# Side-chain changes in a nanobody directed at an archaeal zinc ribbon protein

The site on this archaeal ChsH2 rubredoxin-like zinc ribbon domain-containing protein posed a mixed chemical problem. Formed mostly of loops, it set aromatic rings and prolines beside acidic, basic and neutral polar groups, so a binder had to cover nonpolar surface while accommodating nearby charges. All structures and binding outcomes described here came from computational prediction, not from laboratory measurement.

Target sequence: MNFDTELENGNFIVAECKHCQKIVWPPSDFCNKCFRDVSWRKGAHEGKIIEFSRKNDSYFCLIEIEKSIRLIGKLSRGIPVEGQQVKIEKCGIENKNYNFEISLL

Starting nanobody: QVQLQESGGGLVQAGGSLRLSCVASGRTFGSDLTVWFRQAPGKERKFVAAIEGTELKYAESVKGRFTISRDNAKNTVHLQMNSLKPEDTAVYYCHSLSFSLARQYWGKGTQVTVSS

Modelled complex:
């Protein structure tokens, strides 16, 4: 299973170490703690806002998912607040960069 | 766009030494995790050594013989391999994680062959 291929198809997946069962982030074929193989599963789509910035009519939010994943999501509707719950609505790759769209919960 | 290139492999007699290098282009290593893996013919890719910031880790089979280091001025990670044994024969791969880009990268590998 390939993270980039799945993300391009709109599927957010996460790696878990087969040995220590920790979430592996950044996504990698090997655990960054014990260096053993990973298994892949669907990632949680709910998270919380850590920080954010505004650009034009959108907000770009650093969000935390599953306590150890941090990614930037674009919020097109509403006004974010630190600690607020969010959900990933769409994901993909745009201009060789990971792209996540989020909504407030 | 980001590429890792290994070099320094070759044929060496048992007891000898080799120094592998992994040069990154398109980004800097910084303090990011970089790992050497090796793969013997017909076997799974196995951990050898890792560096993240100042933290170093080694597989038990190479402790005391191999040393991983980073030269930030040259954007290079090295694996100094001493007291080489025939069982060290493998293709050695450089693997790096970028926390800022949330990505993993692999080099194409360099062959190390240790003759008895």
């Amino acid at each position: 299973m390939n993270f980039d291929t799945e993300l391009e198809n709109g599927n957010f997946i996460v790696a878990e170490c087969k040995h220590c069962q920790k979430i592996v982030w950044p996504p990698s074929d090997f655990c960054n703690k014990c260096f053993r193989d990973v298994s892949w599963r669907k990632g949680a789509h709910e998270g919380k806002i850590i920080e954010f910035s505004r650009k034009n009519d959108s907000y770009f939010c650093l969000i935390e998912i599953e306590k150890s994943i941090r990614l930037i999501g674009k919020l097109s509707r509403g006004i974010p607040v630190e600690g607020q719950q969010v959900k990933i609505e769409k994901c993909g790759i745009e201009n060789k960069n990971y792209n996540f769209e989020i909504s407030l919960l | 766009q980001v590429q890792l290139q290994e070099s320094g492999g070759g044929l060496v007699q048992a007891g000898g030494s080799l120094r592998l290098s992994c040069v990154a282009s398109g980004r800097t290593f910084g303090s990011d995790l970089t790992v050497w893996f090796r793969q013997a013919p017909g076997k799974e890719r196995k951990f050898v050594a890792a560096i993240e910031g100042t933290e170093l880790k080694y597989a038990e089979s190479v402790k005391g013989r191999f040393t991983i280091s980073r030269d930030n001025a040259k954007n290079t990670v090295h694996l100094q391999m001493n007291s080489l044994k025939p069982e060290d024969t493998a293709v050695y791969y450089c693997h790096s994680l970028s926390f800022s880009l949330a990505r993993q990268y692999w080099g194409k590998g360099t062959q190390v062959t240790v003759s008895s």

Residues were numbered sequentially along each chain, not by an antibody scheme. Each trial mutated the best design so far, called the reference, and was compared with it.

## Trial 1. Position 102

Predicted binding strength with glutamine in place of Ala102 was higher than for the starting design. In the binder's third complementarity-determining region (CDR3), alanine had rested against the target's Trp25. Glutamine only grazed Trp25, Pro26, Pro27, Arg70, Leu71 and Tyr98, while the binder's Leu97 gained contact with the target's Pro26. The longer side chain may have reached more surface, although no firm contact of its own explained the gain. This variant became the reference.

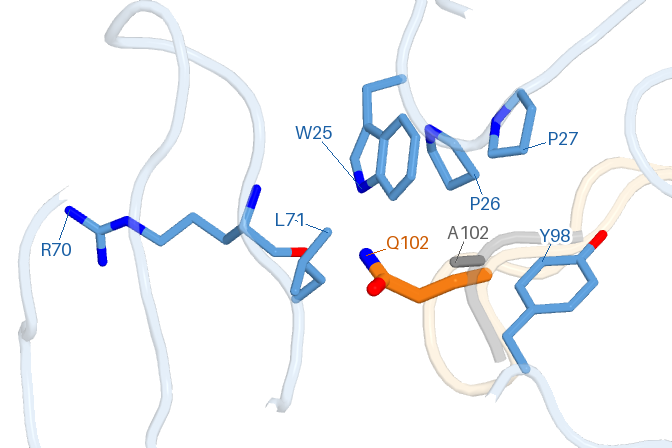
Glutamine (orange) in place of Ala102 (gray), with target residues in blue, including Trp25, Pro26 and Tyr98. Throughout, dashed lines are the polar contacts of just the one model drawn; the text follows the consensus of the predictions, so the two can differ.

## Trial 2. Positions 33, 35 and 97

In the model, serine in place of Leu33, isoleucine in place of Val35 and tyrosine in place of Leu97 together appeared to compromise binding severely. The original side chains, from CDR1 and CDR3, had collectively covered the target's Pro26, Asn32 and Phe35. The variant had no reliably predicted binding arrangement, so neither its contacts nor the responsible mutation could be identified. It was discarded.

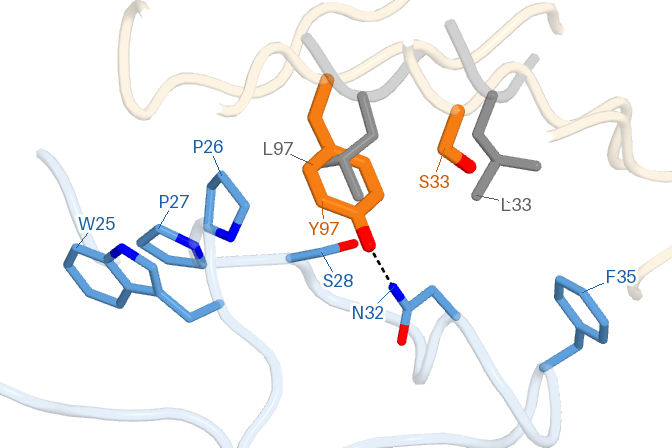
Tyrosine in place of Leu97 and serine in place of Leu33, with target residues including Pro26, Asn32 and Phe35.

## Trial 3. Positions 33 and 100

The binder with glutamine in place of Leu33 and alanine in place of Ser100 was predicted to outbind the reference. Gln33 preserved leucine's packing against the target's Asn32 and Phe35, and its amide added a hydrogen bond to the Asn32 backbone. The binder's Gln102 also gained a hydrogen bond to the target's Trp25. Neither residue at CDR3 position 100 touched the target consistently, making Gln33 the likelier contributor, though it was not tested alone. Both mutations were carried forward.

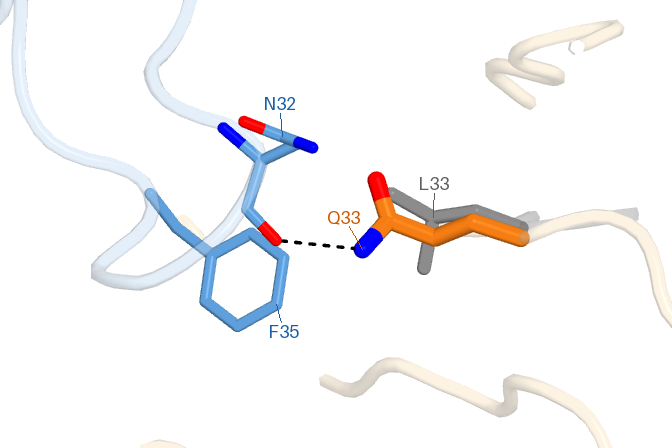
Glutamine in place of Leu33, with the target's Asn32 and Phe35.

## Trial 4. Positions 99 and 103

Computed binding strength with tryptophan in place of Phe99 and asparagine in place of Arg103, both in CDR3, was lower than for the reference. Tryptophan extended phenylalanine's contact with the target's Pro26 to Trp25, but the binder's Gln102 lost its hold on Pro26. Arginine had formed a salt bridge with the target's Asp4, hydrogen-bonded to Tyr98 and the Lys96 backbone, and lain against Tyr98. The shorter, neutral asparagine made only hydrogen bonds to Asp4 and Tyr98. Lost charge and reach plausibly contributed, and the pair was dropped.

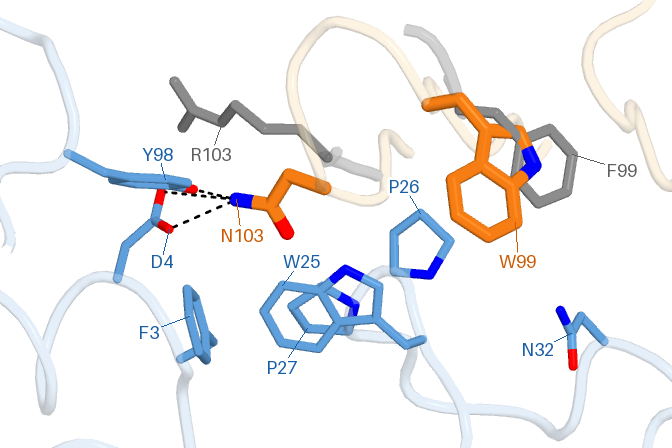
Asparagine in place of Arg103 and tryptophan in place of Phe99, with target residues including Asp4, Trp25, Pro26 and Tyr98.

## Trial 5. Positions 57 and 102

According to the prediction, threonine in place of Lys57 and proline in place of Gln102 were about neutral together. In CDR2, threonine still touched the target's Phe35 but lacked lysine's hydrogen bond to the backbone of the target's Lys33. Proline kept contact with the target's Pro26 and exchanged glutamine's hydrogen bond to Trp25 for packing, which may have compensated. The reference was unchanged.

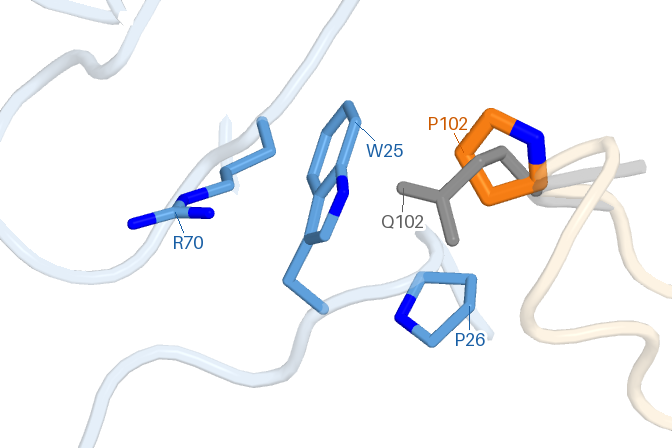
Proline in place of Gln102, with the target's Trp25, Pro26 and Arg70.

## Trial 6. Positions 29 and 102

The binder with isoleucine in place of Phe29 and proline in place of Gln102 roughly matched the reference in predicted binding. CDR1 position 29 had no lasting target contact before or after. Proline again lay against the target's Trp25 and Pro26, and the binder's Arg103 lost its hydrogen bond to the target's Tyr98. This similar result suggested that position 102 did not require a polar side chain. Neither mutation was retained.

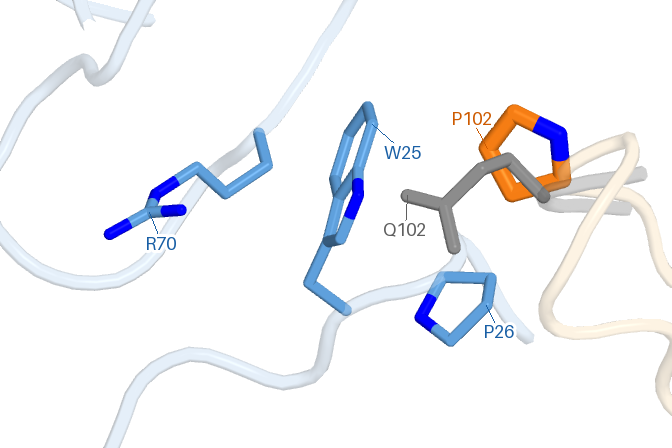
Proline in place of Gln102, beside the target's Trp25, Pro26 and Arg70.

## Trial 7. Positions 29, 34 and 102

Modelled binding strength with isoleucine in place of Phe29, serine in place of Thr34 and leucine in place of Gln102 exceeded that of the reference. Neither CDR1 position engaged the target steadily, before or after. Leucine gave up glutamine's hydrogen bond to the target's Trp25 but packed against Trp25, Pro26 and Tyr98, and its backbone hydrogen-bonded to Tyr98. The binder's Gln104 gained a hydrogen bond to the target's Ser28, while Arg103 lost its bond to Tyr98. A nonpolar fit among these rings was the likeliest explanation, although leucine's effect was not isolated. All three mutations entered the reference.

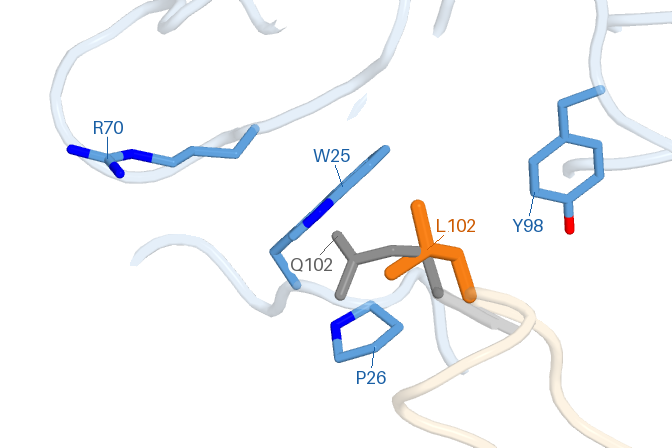
Leucine in place of Gln102, with the target's Trp25, Pro26, Arg70 and Tyr98.

## Trial 8. Positions 33 and 99

In the model, histidine in place of Gln33 and tryptophan in place of Phe99 appeared to weaken binding greatly. Histidine still touched the target's Asn32 and Phe35 but lost the hydrogen bond to the Asn32 backbone, while tryptophan, like phenylalanine, met only Pro26. The binder's Lys57 and Leu97 also lost contact with the target's Lys33 backbone and Asn32, respectively. Either new ring may have disturbed the fit around Asn32. The pair was rejected.

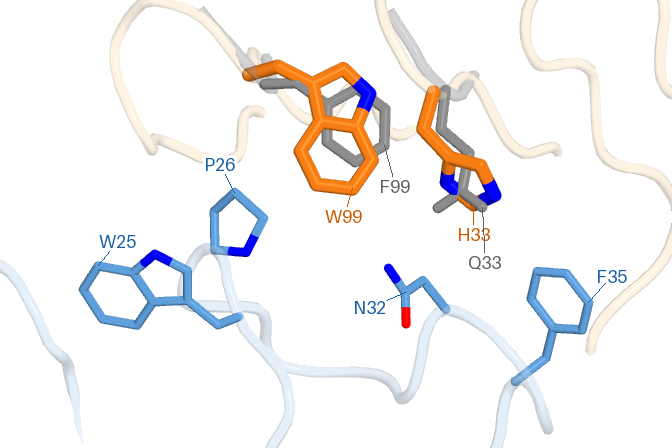
Histidine in place of Gln33 and tryptophan in place of Phe99, with the target's Trp25, Pro26, Asn32 and Phe35.

## Trial 9. Position 103

The binder with glutamate in place of Arg103 was predicted to underperform the reference by a wide margin. Contact with the target's Tyr98 survived, but the hydrogen bond to the Lys96 backbone vanished, and a negative charge now faced Asp4 where the salt bridge had been. This single mutation supported the inference that the position needed a positively charged hydrogen-bond donor. Arginine was kept.

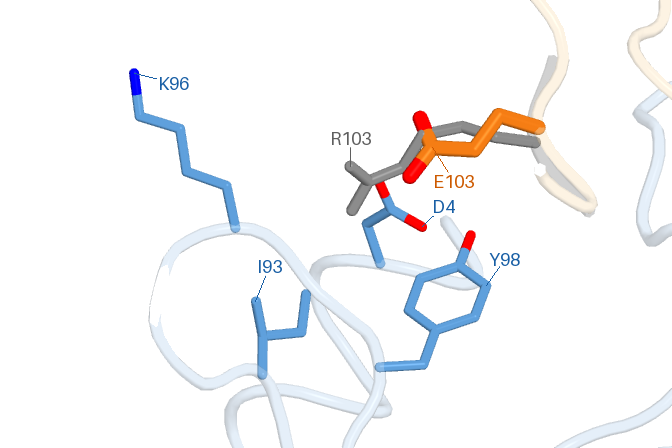
Glutamate in place of Arg103, with the target's Asp4, Ile93, Lys96 and Tyr98.

## Trial 10. Position 104

Expected binding strength with glutamate in place of Gln104 fell below that of the reference. This CDR3 glutamine had packed against and hydrogen-bonded to the target's Ser28 and Asp29, including the Asp29 backbone. Glutamate kept only the Ser28 contacts, and the binder's framework Trp106 also lost its hydrogen bond to Asp29. Since the side chains are similar in shape, repulsion from Asp29 and loss of the amide donor were the probable causes. Glutamine was kept.

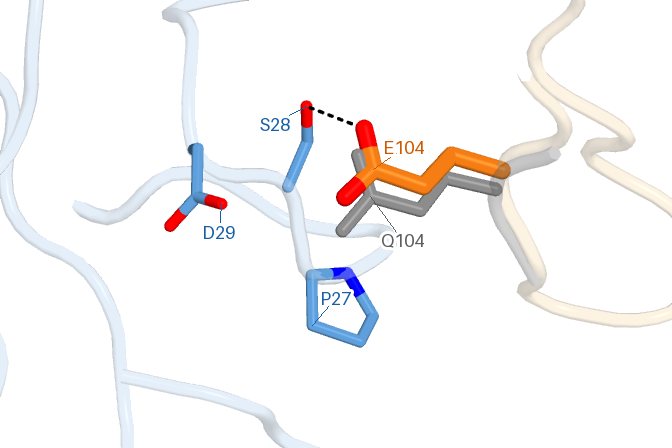
Glutamate in place of Gln104, with the target's Pro27, Ser28 and Asp29.

## Trial 11. Positions 102 and 103

According to the prediction, isoleucine in place of Leu102 and glycine in place of Arg103 impaired binding. Isoleucine preserved leucine's contacts with the target's Trp25 and Tyr98 but missed Pro26. Glycine lost arginine's links to the target's Asp4 and Lys96 and merely brushed Pro26, Pro27 and Tyr98. The binder's framework Arg45 also left the target's Phe30. Removing the salt bridge probably mattered, though the mutations could not be separated. Both were discarded.

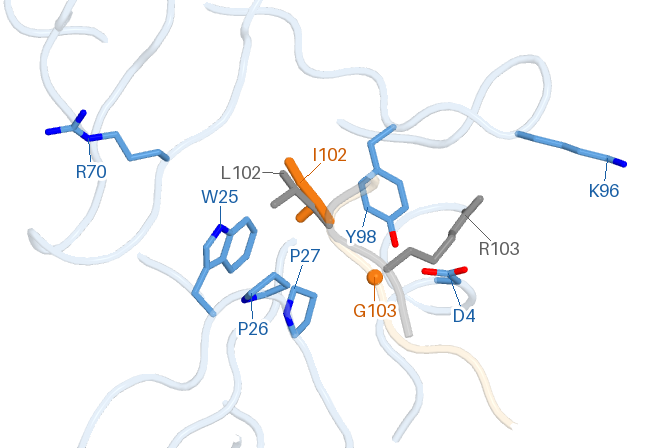
Isoleucine in place of Leu102 and glycine in place of Arg103, with target residues including Asp4, Trp25, Pro26, Lys96 and Tyr98.

## Trial 12. Positions 97 and 99

The binder with phenylalanine in place of Leu97 and tyrosine in place of Phe99 fell far short of the reference in computed binding. Both positions still touched the target's Pro26, but position 97 lost Asn32. The binder's Gln33, Arg45 and Leu102 lost packing against the target's Asn32, Phe30 and Tyr98, respectively, while its Val35 and His95 gained contact with Phe30. Such scattered changes suggested that added bulk had shifted the interface. The reference stood.

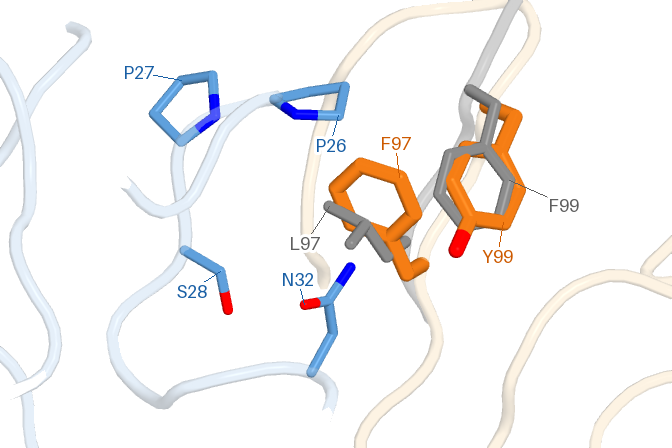
Phenylalanine in place of Leu97 and tyrosine in place of Phe99, with the target's Pro26, Pro27, Ser28 and Asn32.

## Trial 13. Position 102

Predicted binding strength with tyrosine in place of Leu102 was lower than for the reference. Tyrosine still met the target's Trp25 and Pro26 but lost both the packing and the backbone hydrogen bond with Tyr98, although the binder's Arg103 regained a hydrogen bond to that residue. The large, flat ring apparently fitted this space less well than leucine, which was retained.

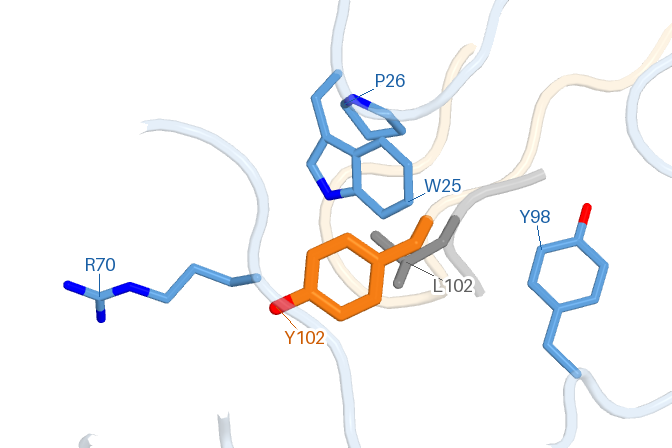
Tyrosine in place of Leu102, with the target's Trp25, Pro26, Arg70 and Tyr98.

## Trial 14. Positions 33 and 99

In the model, lysine in place of Gln33 and serine in place of Phe99 appeared to reduce binding. Lysine kept contact with the target's Phe35 and the hydrogen bond to the Asn32 backbone, but no longer packed against Asn32. The small serine scarcely reached the target's Pro26, which phenylalanine had covered. The binder's Lys57, Leu97 and Gln104 also lost, respectively, a bond to the target's Lys33 backbone, packing with Asn32 and a bond to Ser28. Looser packing at either position could have been responsible, and neither mutation was kept.

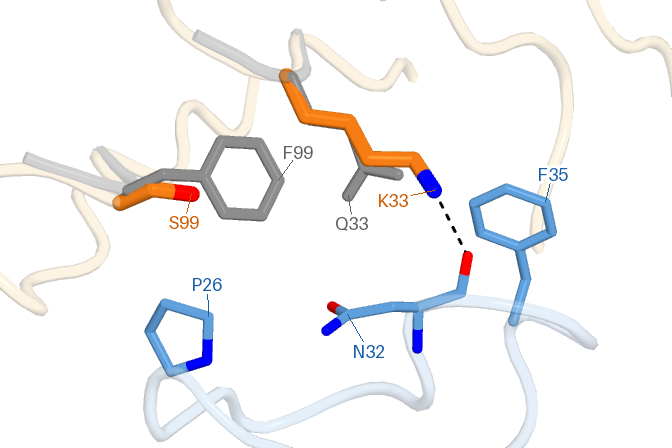
Lysine in place of Gln33 and serine in place of Phe99, with the target's Pro26, Asn32 and Phe35.

## Trial 15. Positions 97 and 102

The binder with phenylalanine in place of Leu97 and threonine in place of Leu102 was predicted to bind much more weakly than the reference. Phenylalanine kept contact with the target's Pro26 but traded Asn32 for Ser28. The shorter threonine retained the target's Trp25 and Pro26 but lost both interactions with Tyr98. Every variant with an aromatic residue at position 97 had fared very poorly, suggesting a steric limit, though each carried other mutations. Both leucines were retained.

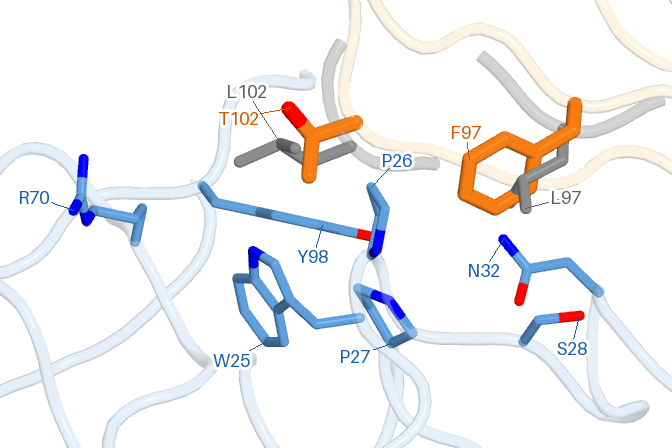
Threonine in place of Leu102 and phenylalanine in place of Leu97, with target residues including Trp25, Pro26, Ser28, Asn32 and Tyr98.

## Trial 16. Positions 57 and 99

Computed binding strength with phenylalanine in place of Lys57 and tyrosine in place of Phe99 was about level with the reference. Phe57 kept contact with the target's Phe35 but lost the bond to its Lys33 backbone, and the binder's Gln33 no longer packed against Phe35. Tyr99 stayed against the target's Pro26 and added a hydrogen bond to Asn32, perhaps offsetting these losses. Its tolerance here pointed toward Phe97 as the main liability in trial 12. The reference was unchanged.

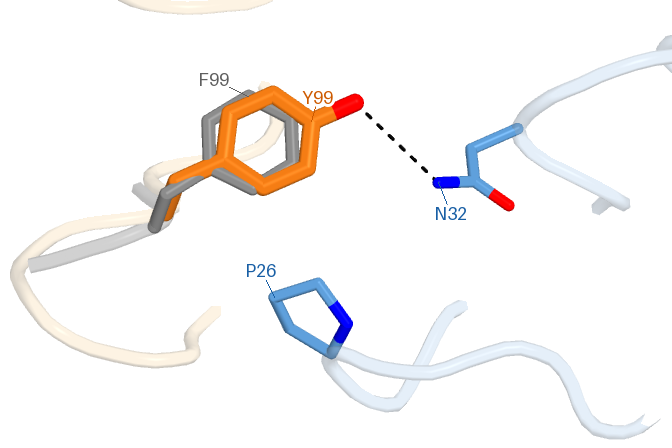
Tyrosine in place of Phe99, with the target's Pro26 and Asn32.

## The final design

The best design came from trial 7 and differed from the starting nanobody by Ile29, Gln33, Ser34, Ala100 and Leu102. It was predicted to bind far better than the start, with a confidently modelled interface.

Final nanobody: QVQLQESGGGLVQAGGSLRLSCVASGRTIGSDQSVWFRQAPGKERKFVAAIEGTELKYAESVKGRFTISRDNAKNTVHLQMNSLKPEDTAVYYCHSLSFALLRQYWGKGTQVTVSS

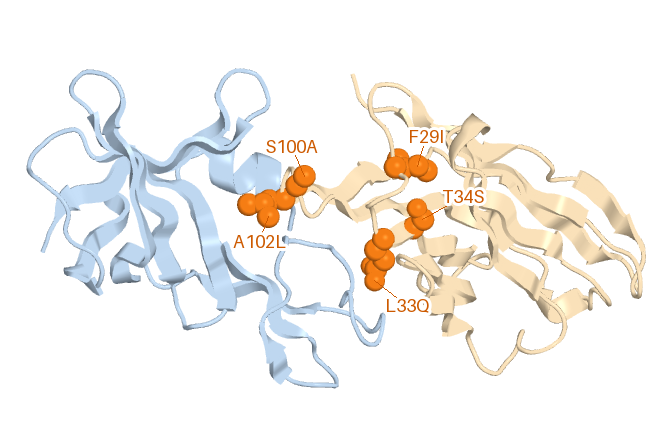
The whole final complex, with the target in pale blue, the binder in pale orange and side chains differing from the start as orange spheres.

## What the predictions favored

The predictions favored a CDR3 that followed the target's chemistry closely: leucine at 102 among Trp25, Pro26 and Tyr98, arginine at 103 pairing with Asp4, and neutral glutamine at 104 bonding to Ser28 and Asp29. Leucine at 97 and phenylalanine, or possibly tyrosine, at 99 covered the target's Pro26. In CDR1, glutamine at 33 combined packing with a hydrogen bond to the target's Asn32 backbone.

The binder's Val35, Phe47, Ala50 and Lys57 surrounded the target's Phe35, while its Phe37, Arg45 and Trp106 covered the target's Phe30. Most of these were never varied, and position 57 tolerated threonine or phenylalanine in paired mutations.

The clearest features to avoid were acidic side chains at binder positions 103 and 104, which faced target aspartates, and tyrosine at 102. Evidence from combined mutations also argued against aromatic rings at 97, tryptophan or serine at 99, histidine or lysine at 33, and short, uncharged residues at 103.